# Fitting a minibinder to a DUF4468 domain

A binder for this site has to satisfy several kinds of chemistry at once. Aromatic rings lie among acidic and basic side chains on a surface of strands and loops, so covering a greasy patch risks burying a charge without a partner. The target is a DUF4468 domain-containing protein from Flavobacteriaceae.

Target sequence: MKTITFKLIYCAFFFLITLNISAQEEGYNEIYQLKKINNELKKYHDNNQGTKYFYELMSIKNDTLRVKKFSYPVPHSTKVWDELYVPMKEIEIKSIKYKKGILIKSKGKKKIIGDYTDKRPNAKKYYGFKIHPHASEEKDKEIMEMIKKLFQNHQ

Starting minibinder, 87 residues: DEETFRIILEGLEVLKVEAANNNKLYDGFKALKRIFFKKYGGGETIIQDDESDEKTKKLAIKFVKKKIKKSKHKELLEKLLEILESI

Modelled complex:
């Protein structure tokens, strides 16, 4: 009886350790996915008269992706023009397509995408947005596929 | 050109602050931002189907003209208006 009880406790302890390691690896993999996408997004920009626009996937918290659009250079040092809060499980992945940018829309065009730059209590919500990488169409579609995979993990 | 873009970004920042506490003024600011970013800002981010470009431009012009009257930044906003009307 003591030997059986010790084995059960030992197995439960190893099981708990394994679950914690797997949870850490999933979190690390998601951070890596965000970094990989963001590294591609910052390589390319609209060279329209020396002004650069950047999109960044800032974070994912509670299945909500935070997306920023900002511009460079000085004296307009990093100005945030859009800051979107995107409930990822509400996005219709099969409708993500390239249409002069990466078009991303909610399921059923529900107005659930928030804009944190609008602080009003009755601020409007939206059904869709675009990310503009400003690379080639071929490269933009590669970035789009990486973004699709990120959203698939949150369905 | 670079001067045009400077006027756009500085004008948008000024007008964002001046519209922050008024729902109708902030809608005018958003219309202005949409028009400028569609042409000069690497494309629209937020997708909306409920307004034509012509109506959005008219709203943006009305908004800028209203703000010129009371702004501390009249010269900047007048240059911004000239750019907006040329679109």
């Amino acid at each position: 009886m003591k030997t059986i009880t010790f084995k059960l406790i030992y197995c439960a302890f190893f099981f708990l350790i394994t679950l914690n390691i797997s949870a850490q690896e999933e979190g690390y993999n998601e951070i890596y996915q965000l970094k990989k996408i963001n590294n591609e997004l910052k390589k390319y920009h609209d060279n329209n008269q020396g002004t650069k626009y950047f999109y960044e996937l800032m974070s994912i918290k509670n299945d909500t992706l935070r997306v920023k659009k900002f511009s460079y250079p000085v004296p307009h040092s990093t100005k945030v023009w859009d800051e979107l809060y995107v409930p990822m499980k509400e996005i219709e992945i099969k409708s993500i397509k390239y249409k002069k940018g990466i078009l991303i829309k909610s399921k059923g065009k529900k107005k659930i995408i928030g804009d944190y730059t609008d602080k009003r209590p009755n601020a409007k919500k939206y059904y869709g947005f675009k990310i503009h990488p400003h690379a080639s169409e071929e490269k933009d579609k590669e970035i789009m596929e990486m973004i699709k995979k990120l959203f698939q993990n949150h369905q | 050109d670079e001067e045009t873009f400077r006027i756009i970004l500085e004008g948008l920042e000024v007008l964002k602050v001046e519209a922050a506490n008024n729902n109708k003024l902030y809608d005018g600011f958003k219309a202005l931002k949409r028009i400028f970013f569609k042409k000069y800002g690497g494309g629209e981010t937020i997708i909306q189907d409920d307004e034509s470009d012509e109506k959005t431009k008219k709203l943006a012009i009305k908004f800028v003209k209203k703000k010129i009257k009371k702004s501390k930044h009249k010269e900047l906003l007048e240059k911004l208006l000239e750019i907006l009307e040329s679109i």

Every structure and every shift in binding here comes from computation, with no measurement to confirm it. Each variant is compared with the parent, the best design so far. Swapped residues belong to the binder, and the partners they touch belong to the target.

## The second helix and the loop beyond it

Q: Asp27 forms a salt bridge with target Arg120, while Asp49 pairs with Lys109 and hydrogen-bonds to Tyr127. What do D27W and D49V do?

A: They are predicted to destabilize the complex severely, leaving no reliable pose. Removing acids that face basic residues is a plausible cause.

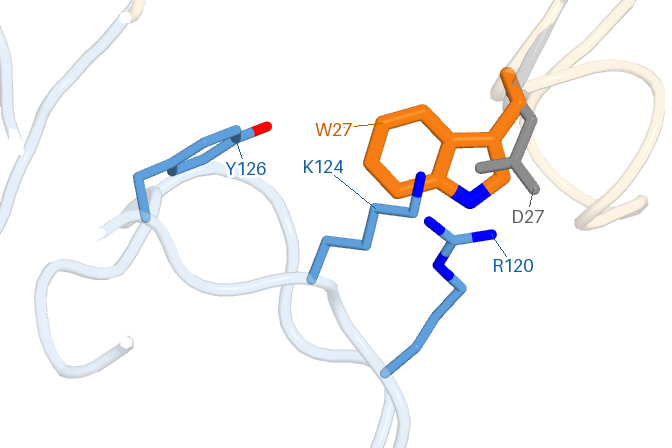
D27W near target Arg120 and Tyr126, with the old side chain gray, the new one orange and target residues blue. The close-ups each come from a single predicted structure, whose polar contacts are dashed; the text follows the consensus of the predictions, so the two can differ.

Q: Glu44 bonds to target His132 through its backbone, and Ile46 rests against Leu84, Asp115 and Tyr126. How do E44N and I46H fare?

A: The pair is predicted to be helpful and becomes the parent. Asn44 keeps the backbone bond, while His46 hydrogen-bonds to Asp82 and Asp115. A polar ring may suit these acids better than a hydrocarbon, though neither swap is tested alone.

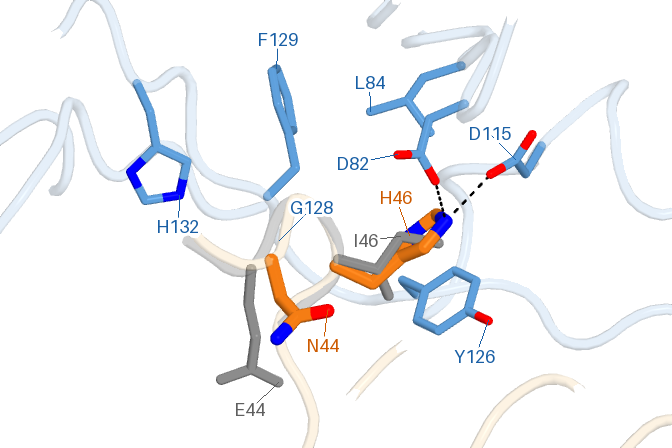
I46H and E44N with target Asp82, Asp115, Tyr126 and His132.

Q: Tyr40 lies against target Gln49, and binder Asp49 still bonds to Tyr127. What about Y40N with D49R?

A: By the model, this variant is far less likely to bind, and its placement is uncertain. Losing the ring or reversing the charge could each be responsible.

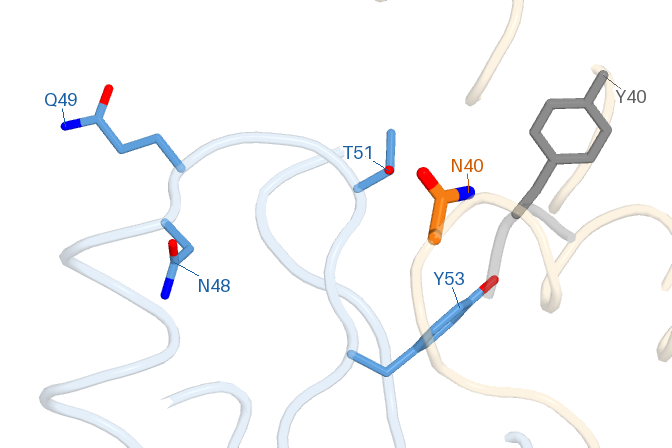
Y40N near target Gln49 and Tyr53.

Q: Arg6 has no steady partner, while Phe37 contacts target Tyr53, Lys69 and Trp81. What follows from R6K and F37Y?

A: These conservative swaps are predicted to be very harmful, and no dependable pose emerges. The added hydroxyl may sit badly in the spot that phenylalanine fills.

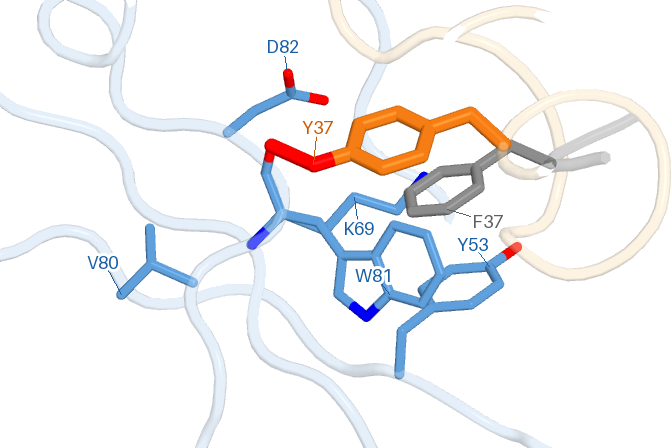
F37Y among target Tyr53, Lys69 and Trp81.

Q: Lys30 sits near the like charge of target Arg120. Ile47 covers Leu103 and the Tyr127 to Lys130 stretch, pairing backbones with Gly128. How do K30F and I47M compare?

A: They are predicted to destabilize the complex. Phe30 only grazes the target, and Met47 trades Lys130 for Lys105. Binder Gly41 also loses its backbone bond to Lys69, which may contribute.

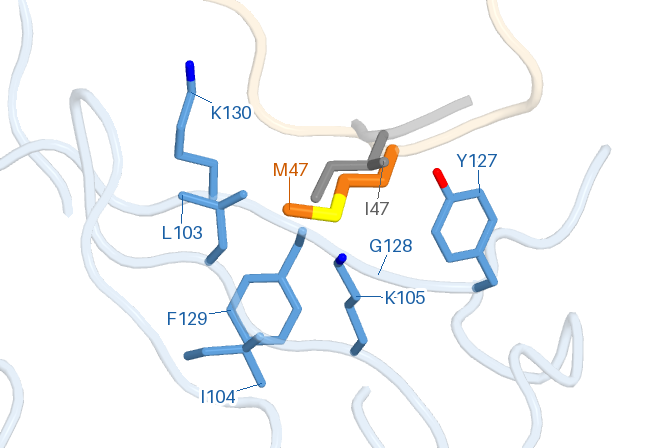
I47M beside target Leu103, Lys105 and Gly128.

## Both helices and the connecting contacts of the loop

Q: Phe5 leans on target Thr51 and Tyr53, and Ile47 remains against Leu103. What happens with F5N and I47V?

A: The model rates this variant more likely to bind, so both swaps carry forward. Asn5 merely brushes Lys52, and binder Leu9 now meets Tyr53. Val47 keeps the Gly128 pairing and most of the packing. The contacts do not clearly explain the gain.

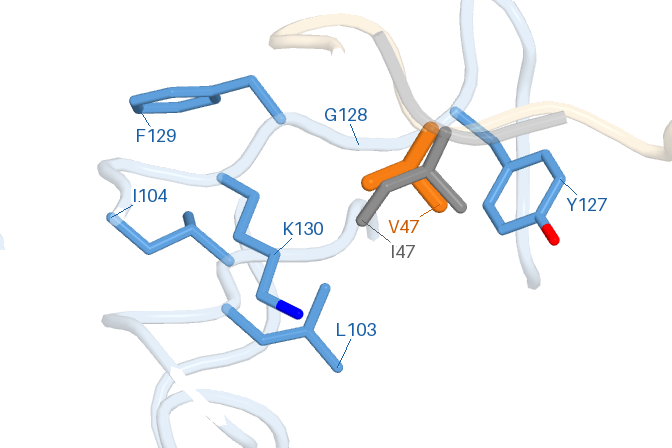
I47V against target Leu103, Tyr127 and Phe129.

Q: Tyr40 now only skims target Tyr53, and Asn44 holds His132 by its backbone. What do Y40I and N44H bring?

A: A large destabilization is predicted. Ile40 contacts Tyr53 and His44 keeps the backbone bond, but binder Gly41 lets go of Lys69 and binder Lys33 no longer packs against Trp81. The end of the helix may have shifted.

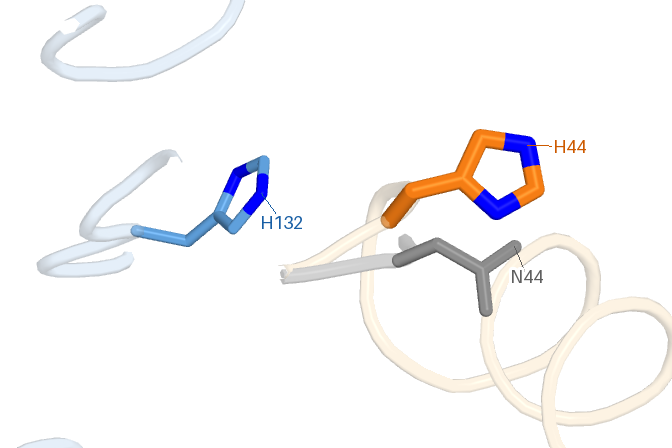
N44H next to target His132.

Q: Arg6 now touches target Pro75, and Glu10 hydrogen-bonds to His76. Do R6K and E10N matter?

A: They are predicted to be harmless but no improvement, so the parent stays. Lys6 still meets Pro75, while Asn10 gives up the bond. This tolerance points toward F37Y as the trouble in the earlier R6K variant.

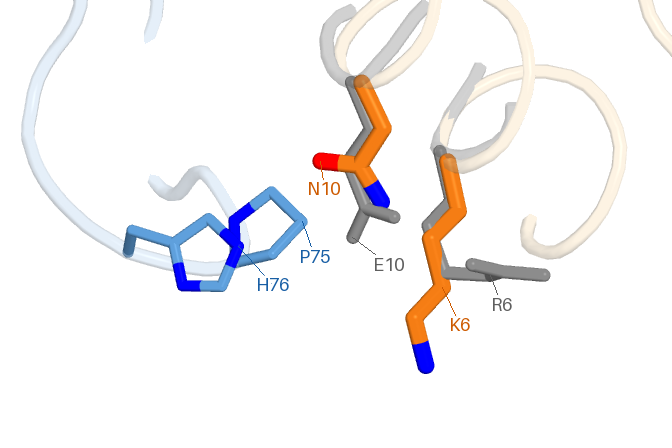
R6K and E10N beside target Pro75 and His76.

Q: Tyr26 bonds to the backbone of target Thr117 and lies along Asp118 and Arg120. Lys33 engages Trp81 and forms a salt bridge with Asp82. What of Y26S and K33F?

A: The variant is much less likely to bind, by the model, and has no trustworthy pose. Serine probably cannot match tyrosine's reach, and phenylalanine offers Asp82 no charge.

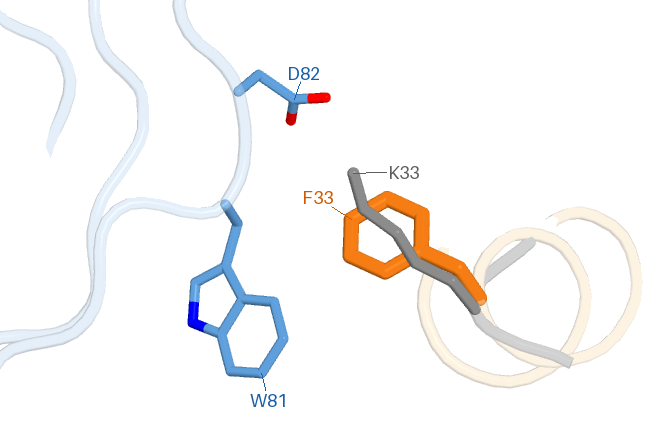
K33F laid onto the parent's pose, near target Trp81 and Asp82.

Q: Gln48 hydrogen-bonds to target Lys124 and touches Tyr126, while Tyr40 skims Tyr53. How does Y40I fare with Q48M?

A: The combination is predicted to be very harmful. Both new side chains make only faint contact. The binder's Gly41 bond and Lys33 packing vanish again, suggesting that Tyr40 helps position its neighbors.

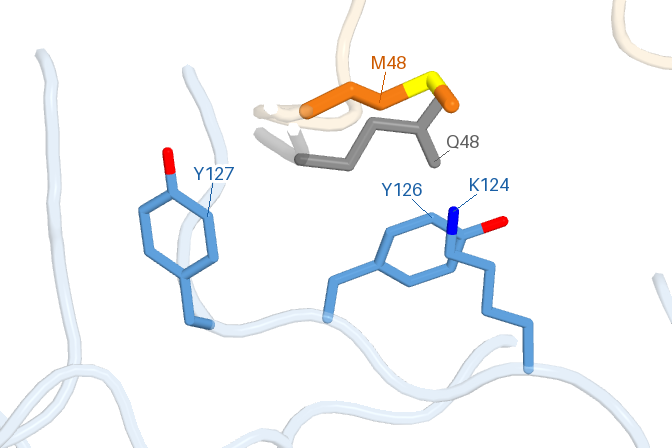
Q48M near target Lys124, Tyr126 and Tyr127.

Q: Lys30 now bridges to target Asp118 and bonds to Tyr126, with Arg120 still close. His46 bonds to Asp82, Asp115 and Tyr126. What do K30D and H46W change?

A: They are predicted to destabilize the complex greatly. Asp30 keeps only the Tyr126 bond. Trp46 presses against Leu84, Ile113 and Phe129 but loses histidine's hydrogen bonds, which extra packing probably cannot replace.

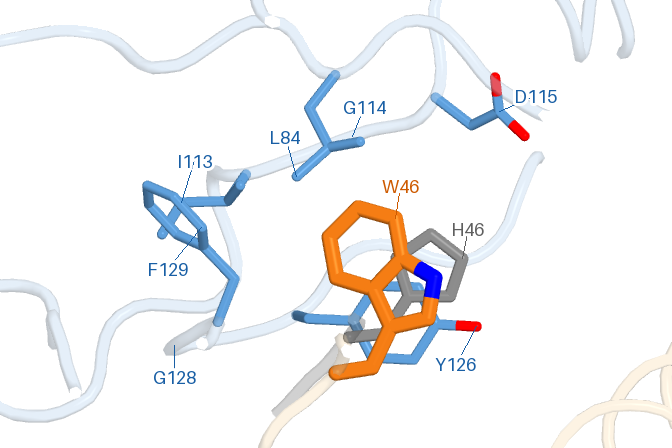
H46W among target Leu84, Ile113, Asp115 and Phe129.

Q: Lys16 barely reaches target Thr117, and Lys30 still sits between Asp118 and Arg120. What about K16Q and K30L?

A: This pair is predicted to stabilize the complex and becomes the parent. Gln16 hydrogen-bonds to Lys79, while Leu30 hardly meets the target. Shedding positive charge near Lys79 and Arg120 may outweigh the lost salt bridge, though the credit cannot be divided.

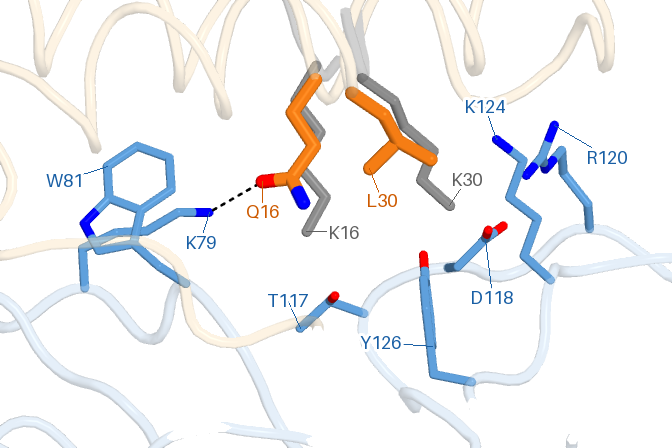
K30L and K16Q with target Lys79, Asp118 and Arg120.

Q: Tyr26 still bonds to target Thr117, and the backbone of Gly43 bonds to Lys69. Where do Y26F and G43V lead?

A: By the model, binding becomes far less likely. Phe26 keeps its packing but lacks the bonding hydroxyl. Val43 pushes against Lys130 and His132, and binder Asn44 loses its His132 bond, perhaps because valine distorts the loop.

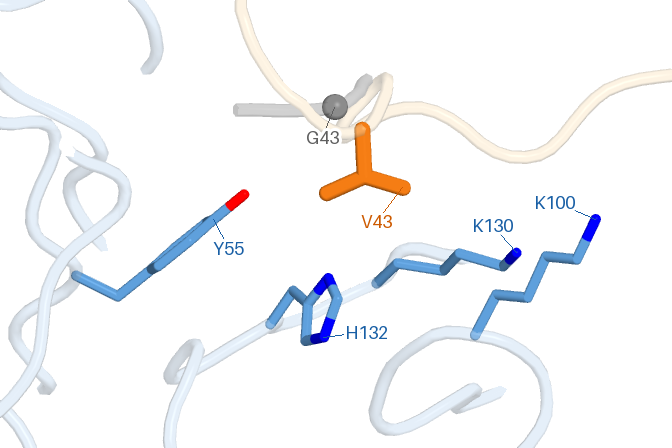
G43V beside target Lys130 and His132.

## The Trp81 face and the Gly128 strand

Q: Leu9 rests on target Thr51 and Trp81, and Phe37 on Lys69 and Trp81. What do L9D and F37Y do?

A: The prediction is strongly harmful. Asp9 gains a salt bridge to Lys52 and a bond to Tyr53, but Tyr37 and binder Lys33 lose their packing on Trp81. Added polarity around that ring may be costly.

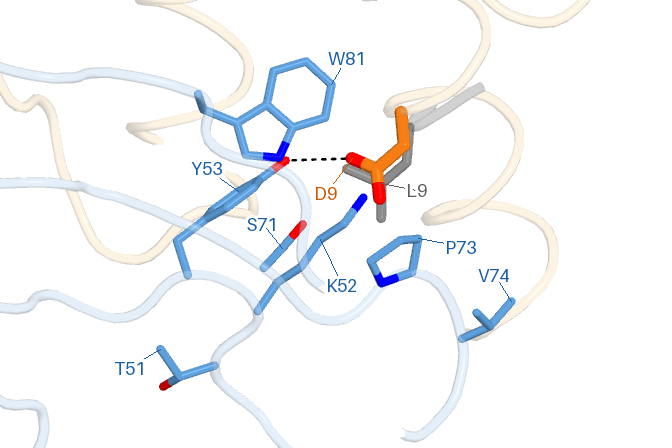
L9D among target Lys52, Tyr53 and Trp81.

Q: Leu9 packs against target Thr51 and Trp81, while Phe29 just grazes Trp81. How about L9A with F29Y?

A: The predicted effect is neutral, and the parent stays. Both new residues touch Trp81 only lightly, so leucine's bulk seems dispensable.

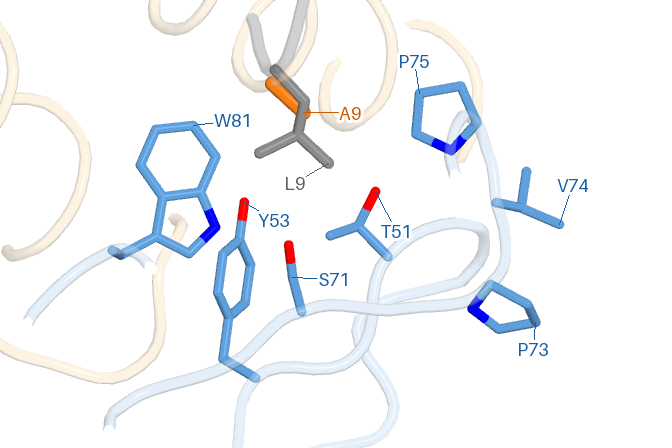
L9A near target Thr51 and Trp81.

Q: Asn5 now hydrogen-bonds to target Gln49 and Thr51, and Val47 covers Leu103 and Tyr127 through Phe129. What comes of N5F and V47Y?

A: The model finds this variant about as likely to bind, and it is not kept. Phe5 lies against Asn48 and Gln49. Tyr47 extends to Lys105 and Lys130 and preserves the Gly128 pairing, so there appears to be room for a ring.

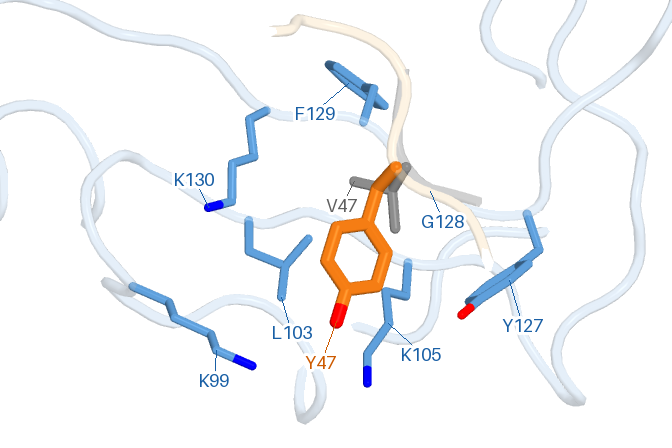
V47Y with target Leu103, Lys105 and Lys130.

Q: Asp1 bonds through its backbone to target Gln49, and Gln48 now only brushes Tyr126 and Tyr127. What do D1T and Q48V do?

A: They are predicted to be harmful. Thr1 loses its bond. Val48 gains backbone pairing with Gly128, but binder Val47 leaves Leu103 and binder Asn44 releases His132, suggesting that the loop is pulled out of place.

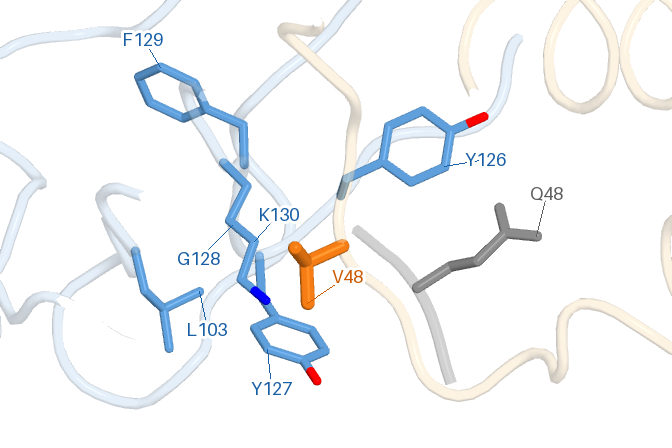
Q48V beside target Tyr127 and Gly128.

## What the target wants

The best design carries F5N, K16Q, K30L, E44N, I46H and I47V. It has a confidently modelled interface and is predicted to be far more likely to bind than the start.

Final sequence: DEETNRIILEGLEVLQVEAANNNKLYDGFLALKRIFFKKYGGGNTHVQDDESDEKTKKLAIKFVKKKIKKSKHKELLEKLLEILESI

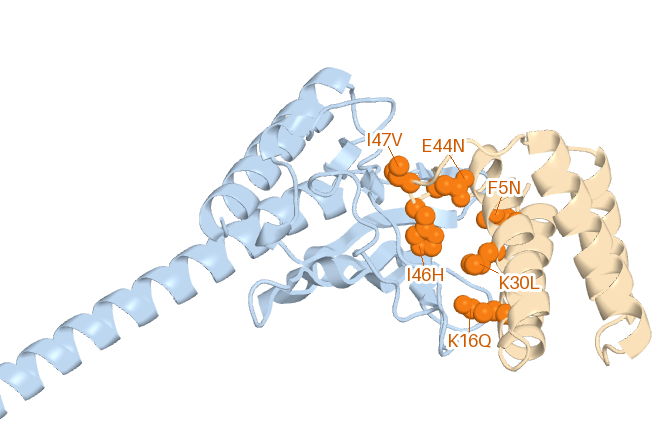
The final complex, with the target pale blue, the binder pale orange and changed side chains as orange spheres.

Because the swaps come in pairs, these preferences are inferences. In the binder's loop, the predictions favor glycines at 41 to 43 making backbone bonds, Thr45 against target Tyr55 and Asp82, and His46 bonding to Asp82 and Asp115. Position 47 pairs with Gly128 and covers Leu103; valine serves, and tyrosine appears tolerated.

On the binder's helices, they favor Phe37 and Lys33 at target Trp81, Tyr26 with its hydroxyl at Thr117, and Asp27 opposite Arg120. Neutral Gln16 and Leu30 suit their basic neighbors, while positions 5, 6, 10 and 29 look forgiving, and 9 accepts alanine.

The predictions argue against tyrosine at 37, aspartate at 9, tryptophan at 46 and valine at 43. They also discourage replacing Tyr40, Gln48 or Asp49, since every variant that does so fares worse, however modest those residues' direct contacts look.